Scientist: A methionine sits on a helix at this site, beside two valines. What is the protein, and what are we pairing it with?

Colleague: It is an archaeal AAA domain-containing protein, paired with a 64-residue minibinder. Every structure and outcome here comes from computation, with no laboratory measurement.

Scientist: The target sequence is: MFKRKIYDRMVSWKEEEKRSVLIIEGAGGVGKTSTVEEFGKNEYGSYIRIDLSKKSRSMEGMLLDCQSDPMGFVVRLQAMTGRKLIPYDGLVILDSIQEIQCARQAMHSIRSECHLDCIGVFSKTSRGMTLEKTQTCQGETVLEMLPMDFEEFLWARRDSPYALASKRKSWCIKGC

The starting binder is: QDDDDDYYDEWNEEILDKLIDRAEESGDEEFTLQLIKFFFNDYDESSFKKLYEKVMKKRKEKKQ

Folding the sequences together gives this model.
Amino acid sequence: MFKRKIYDRMVSWKEEEKRSVLIIEGAGGVGKTSTVEEFGKNEYGSYIRIDLSKKSRSMEGMLLDCQSDPMGFVVRLQAMTGRKLIPYDGLVILDSIQEIQCARQAMHSIRSECHLDCIGVFSKTSRGMTLEKTQTCQGETVLEMLPMDFEEFLWARRDSPYALASKRKSWCIKGC
Amino acid sequence: QDDDDDYYDEWNEEILDKLIDRAEESGDEEFTLQLIKFFFNDYDESSFKKLYEKVMKKRKEKKQ
């Protein structure tokens, strides 16, 4: 995963000891998922990521029920994924939260009752979905991830195996 | 006293409580035992027995 500037802002969020839910929003394809997952891997003793874009009615029901039984939801996540969470050092990542309306409230329930941090990933889609911010719970922090800027591009270009492969492919194009 | 041990105790008690709820609802004793093994694979028999007895005592009090 290439280094992204938003990562340091996520570290700052974690260090503030706020009980906020973190939401990372941005256009599809800007690197949100990989950045959040790398953050979970590096900064927590345990994490689980669930991709809600592959939603089922059972997952939607589980997320709705999470408001009344957040620990039951967390137990089910651990069983479903085969990954254990560590209290006070665990992260639940809900990816594509725009796909299931109750996902956002479920994250608040998990944060408030299960001693875990929560990060949601919200993708701005061509369907015009937007993250509602004016009437949301004050226990949220929202960070916008923009497309890779020029400095980040330079970092990726120096170290990327794709950059090396691209140079070789360009030089190896035979008189097309 | 180490307050972190109290957090882990409550966490583990709550996990077991939810697994017992599932067993009662589903009747699937074999799958419940597999889940217990997954969650508590680092417990010896004596430690697990103590956890189980504490949870069952709390469950009886809650049903009162």
């Amino acid at each position: 995963m290439f280094k992204r500037k938003i990562y340091d802002r996520m570290v700052s969020w974690k260090e503030e000891e706020k009980r906020s839910v973190l939401i990372i929003e941005g256009a599809g394809g800007v690197g949100k998922t990989s950045t959040v997952e790398e953050f979970g891997k590096n900064e927590y003793g345990s994490y689980i990521r669930i991709d809600l874009s592959k939603k089922s009615r059972s997952m939607e029901g589980m997320l709705l029920d999470c408001q009344s039984d957040p620990m039951g939801f967390v137990v089910r996540l651990q069983a479903m994924t085969g990954r254990k969470l560590i209290p006070y050092d665990g992260l639940v990542i809900l990816d594509s939260i725009q796909e299931i309306q109750c996902a956002r409230q479920a994250m608040h329930s998990i944060r408030s009752e299960c001693h875990l941090d929560c990060i949601g990933v919200f993708s701005k889609t061509s369907r015009g979905m937007t993250l509602e911010k004016t009437q949301t719970c004050q226990g949220e922090t929202v960070l916008e991830m923009l497309p890779m800027d020029f400095e980040e591009f330079l970092w990726a270009r120096r170290d990327s195996p794709y950059a090396l492969a691209s140079k070789r492919k360009s030089w190896c194009i035979k008189g097309c | 006293q180490d307050d972190d041990d109290d957090y882990y105790d409550e966490w583990n008690e709550e996990i077991l409580d939810k697994l017992i709820d599932r067993a009662e609802e589903s009747g699937d004793e074999e799958f419940t035992l597999q889940l217990i093994k997954f969650f508590f694979n680092d417990y010896d028999e004596s430690s697990f027995k103590k956890l189980y007895e504490k949870v069952m005592k709390k469950r009886k009090e809650k049903k009162q």

How do they meet?

Colleague: The binder's first helix lays Y7, Y8, W11, E14, I15 and K18 across the target's M71, V75 and nearby loops. Its second presents F38 and F39 around the target's Q78 and K84. Residues numbered 69 and above are always the target's, and the rest are the binder's.

Scientist: What about Y to E at position 7, E to D at 14, L to F at 35 and F to S at 38?

Colleague: Predicted binding is greatly reduced, with no reliable placement of the binder. F38 lies against the target's Q78 and G82 through K84, a surface serine is probably too small to cover, though four mutations share the blame.

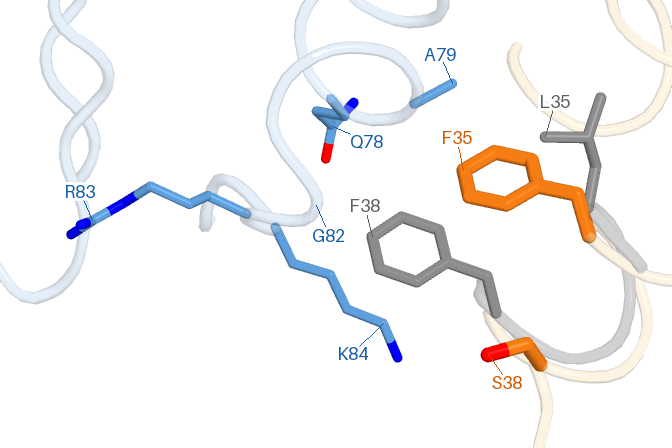
F to S at position 38 and L to F at 35, overlaid on the earlier pose near Q78 and A79, with old side chains gray, new ones orange and target residues blue. Only one of the repeated predictions is pictured each time, with dashes for its possible hydrogen bonds; the text goes by what most predictions agree on, which may be fewer bonds.

Scientist: And W to F at position 11 with L to W at 35?

Colleague: That is a far poorer predicted binder, with no dependable pose. W11 reaches the target's M71, V74, L85, P87 and L116. A single ring may underfill that hydrophobic patch, or tryptophan at 35 may crowd the target's A79.

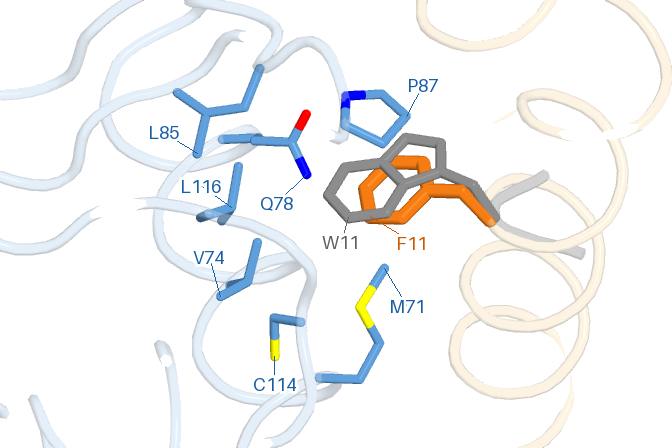
W to F at position 11, overlaid near the target's M71, V74 and L85.

Scientist: Next is Y to I at position 7, W to L at 11, E to F at 14 and K to Y at 18.

Colleague: They are predicted to destabilize the complex severely, leaving its arrangement uncertain. Leucine offers less surface than W11, and tyrosine cannot reproduce K18's salt bridge to the target's D69.

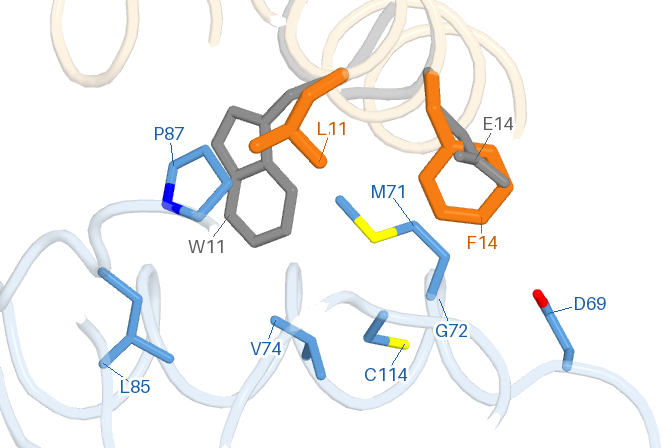
W to L at position 11 and E to F at 14, overlaid near the target's M71 and L85.

Scientist: What of E to R at position 14 with E to A at 61?

Colleague: Predicted binding is improved, and this becomes the running best. R14 keeps the glutamate's contact with the target's M71 and adds a hydrogen bond to the E113 backbone. Arginine is long and can donate such bonds, so it is the likelier contributor, although not tested alone. Position 61 has no lasting target contact either way.

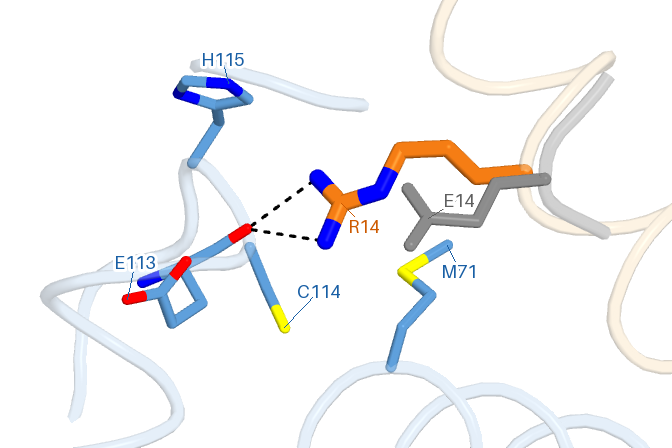
E to R at position 14 beside the target's M71 and E113.

Scientist: From there, Y to L at position 8, I to E at 15, F to Y at 38 and F to L at 39?

Colleague: Predicted binding is sharply reduced, and no clear pose emerges. Y8 rests on the target's P87, and I15 and F39 on V75. Shrinking two rings and putting a charge against valine plausibly spoils that nonpolar fit.

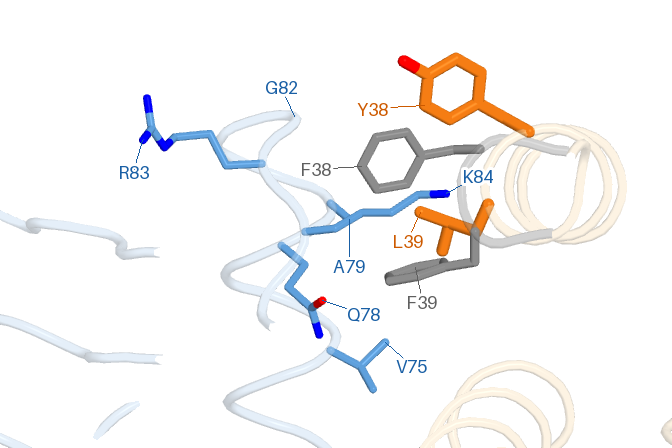
F to Y at position 38 and F to L at 39, overlaid near the target's V75 and Q78.

Scientist: How about Y to E at position 7, R to F at 22, N to P at 41 and K to E at 49?

Colleague: This is a better predicted binder and the new running best, with all four carried forward. E7 still lies against the target's Y88, P41 just grazes K84, and positions 22 and 49 make no regular contact. The contacts don't explain the gain.

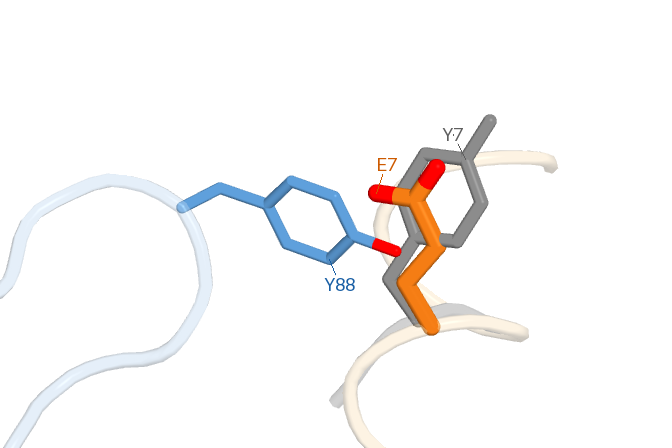
Y to E at position 7 beside the target's Y88.

Scientist: Then R to Y at position 14 with K to E at 18?

Colleague: The pair is predicted to destabilize the complex greatly, and the pose becomes unreliable. R14's bond to the target's E113 goes, and glutamate at 18 would probably repel D69.

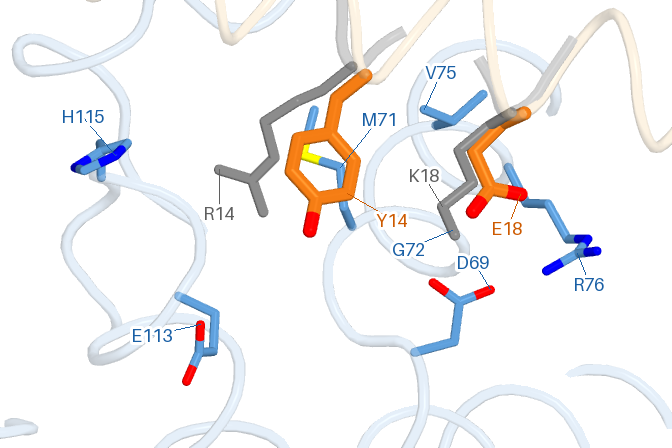
K to E at position 18 and R to Y at 14 near the target's D69, M71 and E113.

Scientist: And I to M at position 15, K to L at 18, L to S at 35 and F to V at 39?

Colleague: It is a much poorer predicted binder, without a trustworthy pose. I15, K18 and F39 all touch the target's V75, so its covering changes on three sides while the salt bridge disappears.

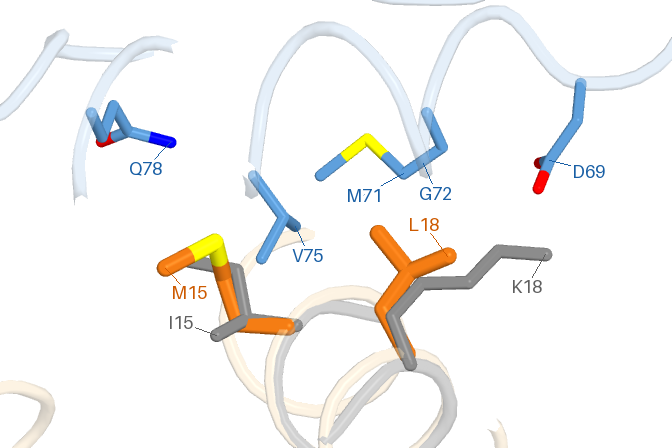
K to L at position 18 and I to M at 15, overlaid near the target's D69 and V75.

Scientist: What about Y to V at position 8, R to N at 14, L to E at 19 and F to V at 38?

Colleague: Predicted binding is heavily reduced, with the placement unresolved. Valines probably cover the target's P87 and Q78 less well than rings, and asparagine may fall short of E113.

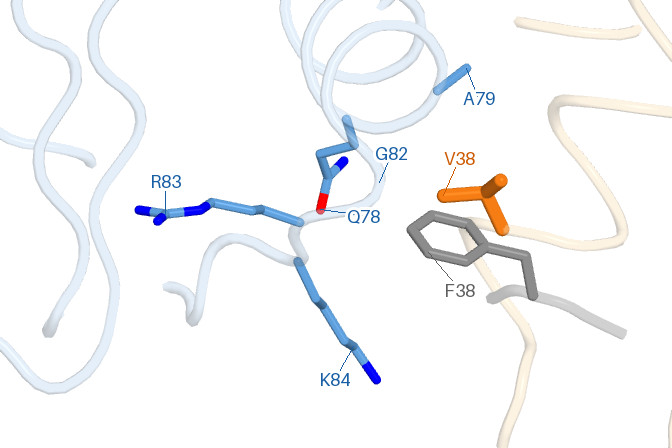
F to V at position 38 near the target's Q78, G82 and K84.

Scientist: Next, W to H at position 11, R to Y at 14, F to Y at 39 and P to T at 41?

Colleague: These are predicted to destabilize the complex strongly, and no convincing pose remains. Histidine is smaller and more polar than tryptophan, probably a poor match for the target's V74, L85 and L116, though any of the four could contribute.

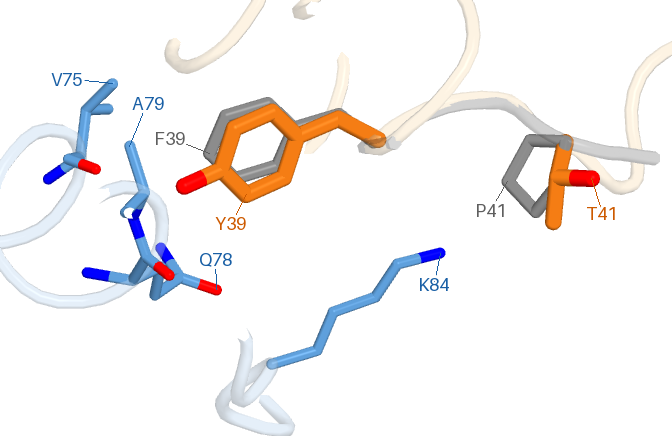
F to Y at position 39 and P to T at 41, overlaid near the target's V75 and K84.

Scientist: And W to I at position 11, K to N at 18, F to Q at 38 and F to D at 40?

Colleague: Again a far poorer predicted binder, with no settled placement. The two rings with the broadest target contacts and the charge facing D69 go together, so their costs cannot be separated.

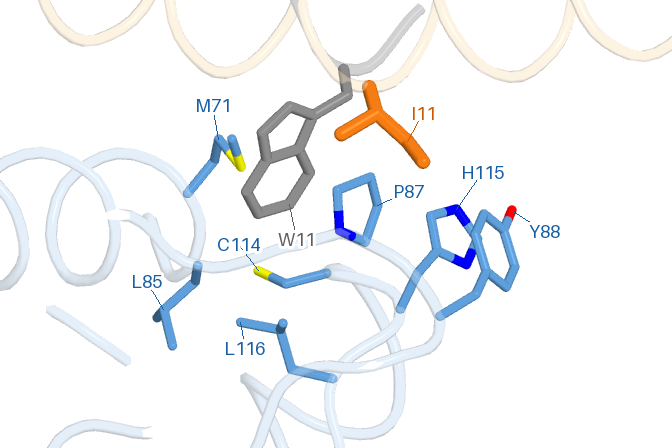
W to I at position 11, overlaid near the target's M71, L85 and P87.

Scientist: What of I to M at position 15 with L to Q at 35?

Colleague: Predicted binding is greatly reduced. M15 still meets the target's V75, and Q35 brushes A79 as leucine does. But L19 and F22 come onto V75, F22 also reaches G72, and W11 loses L85, suggesting that the first helix shifts.

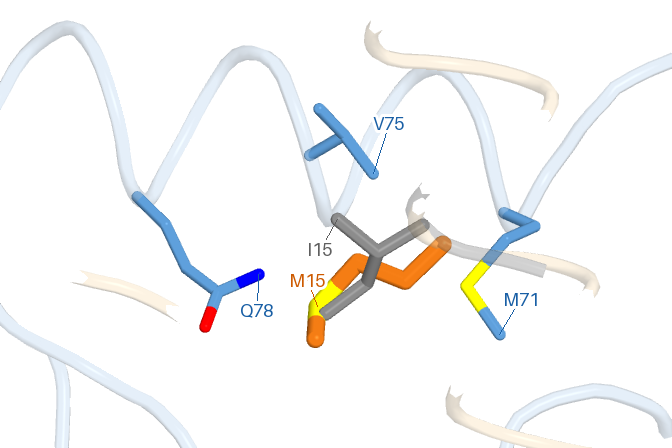
I to M at position 15 near the target's M71, V75 and Q78.

Scientist: And K to E at position 18 with F to M at 40?

Colleague: They are predicted to destabilize the complex severely, leaving no credible pose. F40 only skims the target's K84, so the charge reversal beside D69 is the stronger suspect.

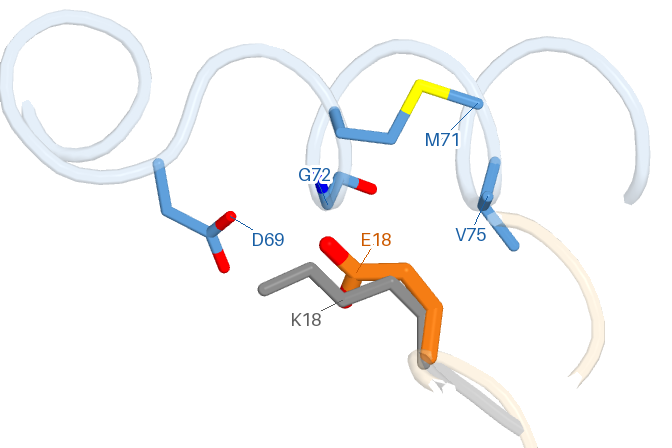
K to E at position 18, overlaid near the target's D69 and M71.

Scientist: How about I to T at position 15 with F to K at 40?

Colleague: That makes a much poorer predicted binder. T15 stays on the target's V75, while position 40 loses its light touch on K84. F22 gains G72, V75 and R76, and W11 again loses L85. Isoleucine's shape may help seat the helix.

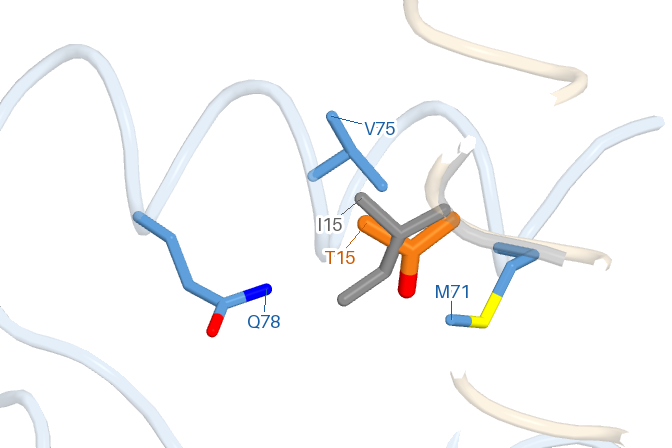
I to T at position 15 near the target's M71 and V75.

Scientist: Then R to K at position 14, L to F at 35, F to I at 39 and P to A at 41?

Colleague: Predicted binding is sharply reduced, and the pose is uncertain. Lysine keeps the charge but may miss the target's E113 backbone, and isoleucine lacks F39's flat face for V75 and Q78.

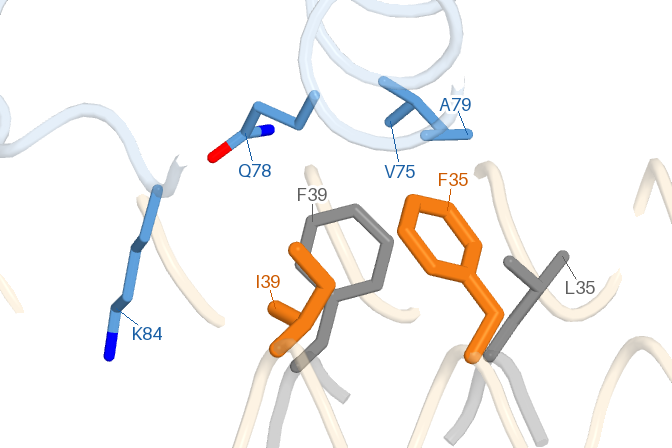
F to I at position 39 and L to F at 35 near the target's V75, Q78 and A79.

Scientist: What about K to L at position 18 with F to Y at 40?

Colleague: It is a far poorer predicted binder. L18 keeps lysine's contacts with the target's M71, G72 and V75 but cannot pair with D69, which suggests the charge matters. However, Y40 also leaves K84 and W11 loses L85.

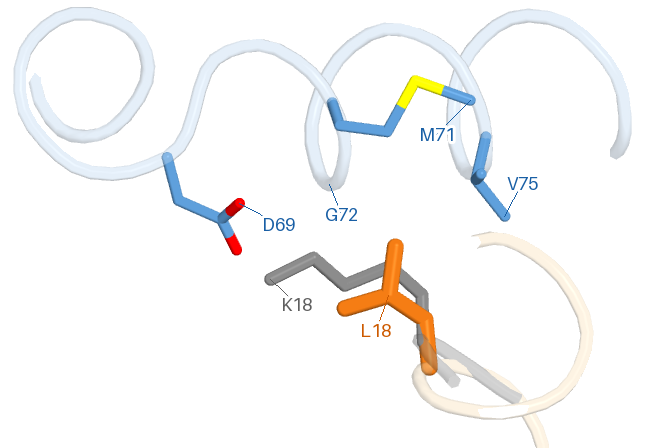
K to L at position 18 near the target's D69, M71 and V75.

Scientist: And E to N at position 7 with F to Y at 39?

Colleague: This is predicted to destabilize the complex greatly. N7 gains a hydrogen bond to the target's Y88, and Y39 one to the V75 backbone. Yet position 39 loses its backbone bond to K84, and I15 leaves V75. The new bonds apparently don't make up for that.

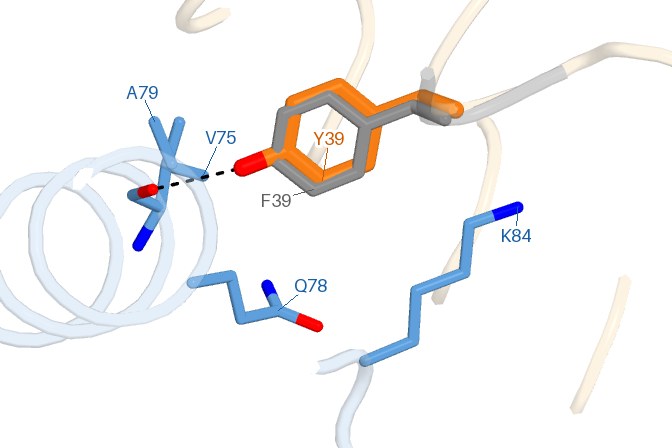
F to Y at position 39 near the target's V75, Q78 and K84.

Scientist: What of W to I at position 11, K to Y at 18, F to Y at 38 and P to W at 41?

Colleague: Predicted binding is heavily reduced, with no reliable pose. Losing W11's broad ring and the salt bridge to the target's D69 could explain it, so the changes near K84 cannot be judged separately.

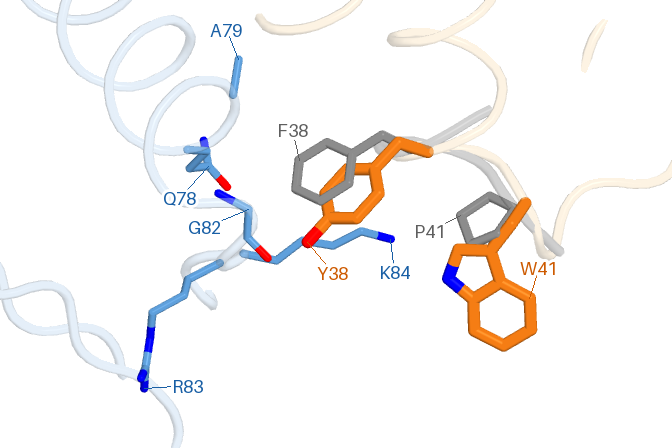
F to Y at position 38 and P to W at 41, overlaid near the target's Q78 and K84.

Scientist: Which design comes out best overall?

Colleague: The variant carrying E7, R14, F22, P41, E49 and A61. It is a far better predicted binder than the start, with a confidently modelled interface.

Its sequence is: QDDDDDEYDEWNERILDKLIDFAEESGDEEFTLQLIKFFFPDYDESSFEKLYEKVMKKRKAKKQ

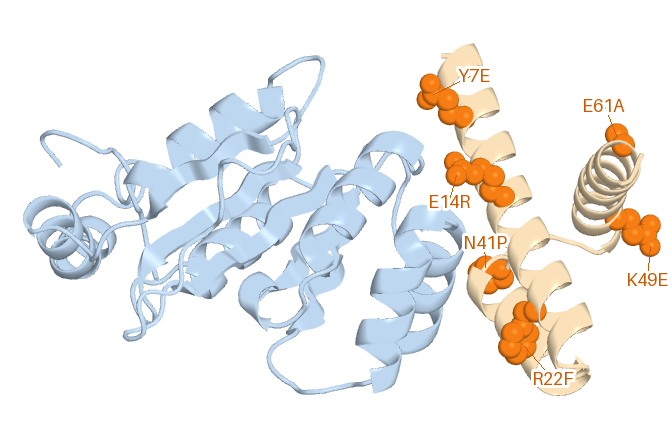
The final complex, with the target pale blue, the binder pale orange and side chains that differ from the start as orange spheres.

Scientist: So what does this target want from a binder?

Colleague: The predictions favor a large aromatic, W11, on the target's hydrophobic patch from M71 to L116, with Y8 on P87 and I15 on V75. They favor positive K18 opposite D69, and a long hydrogen-bond donor, R14, reaching the E113 backbone. F38 and F39 should flank Q78, with their backbones bonded to K84. Position 7 needs no ring.

Every variant mutates several positions, so individual roles are inferred. Still, the predictions argue against shrinking the core aromatics, removing or reversing the charge at 18, replacing I15, or trading established packing for extra hydrogen bonds.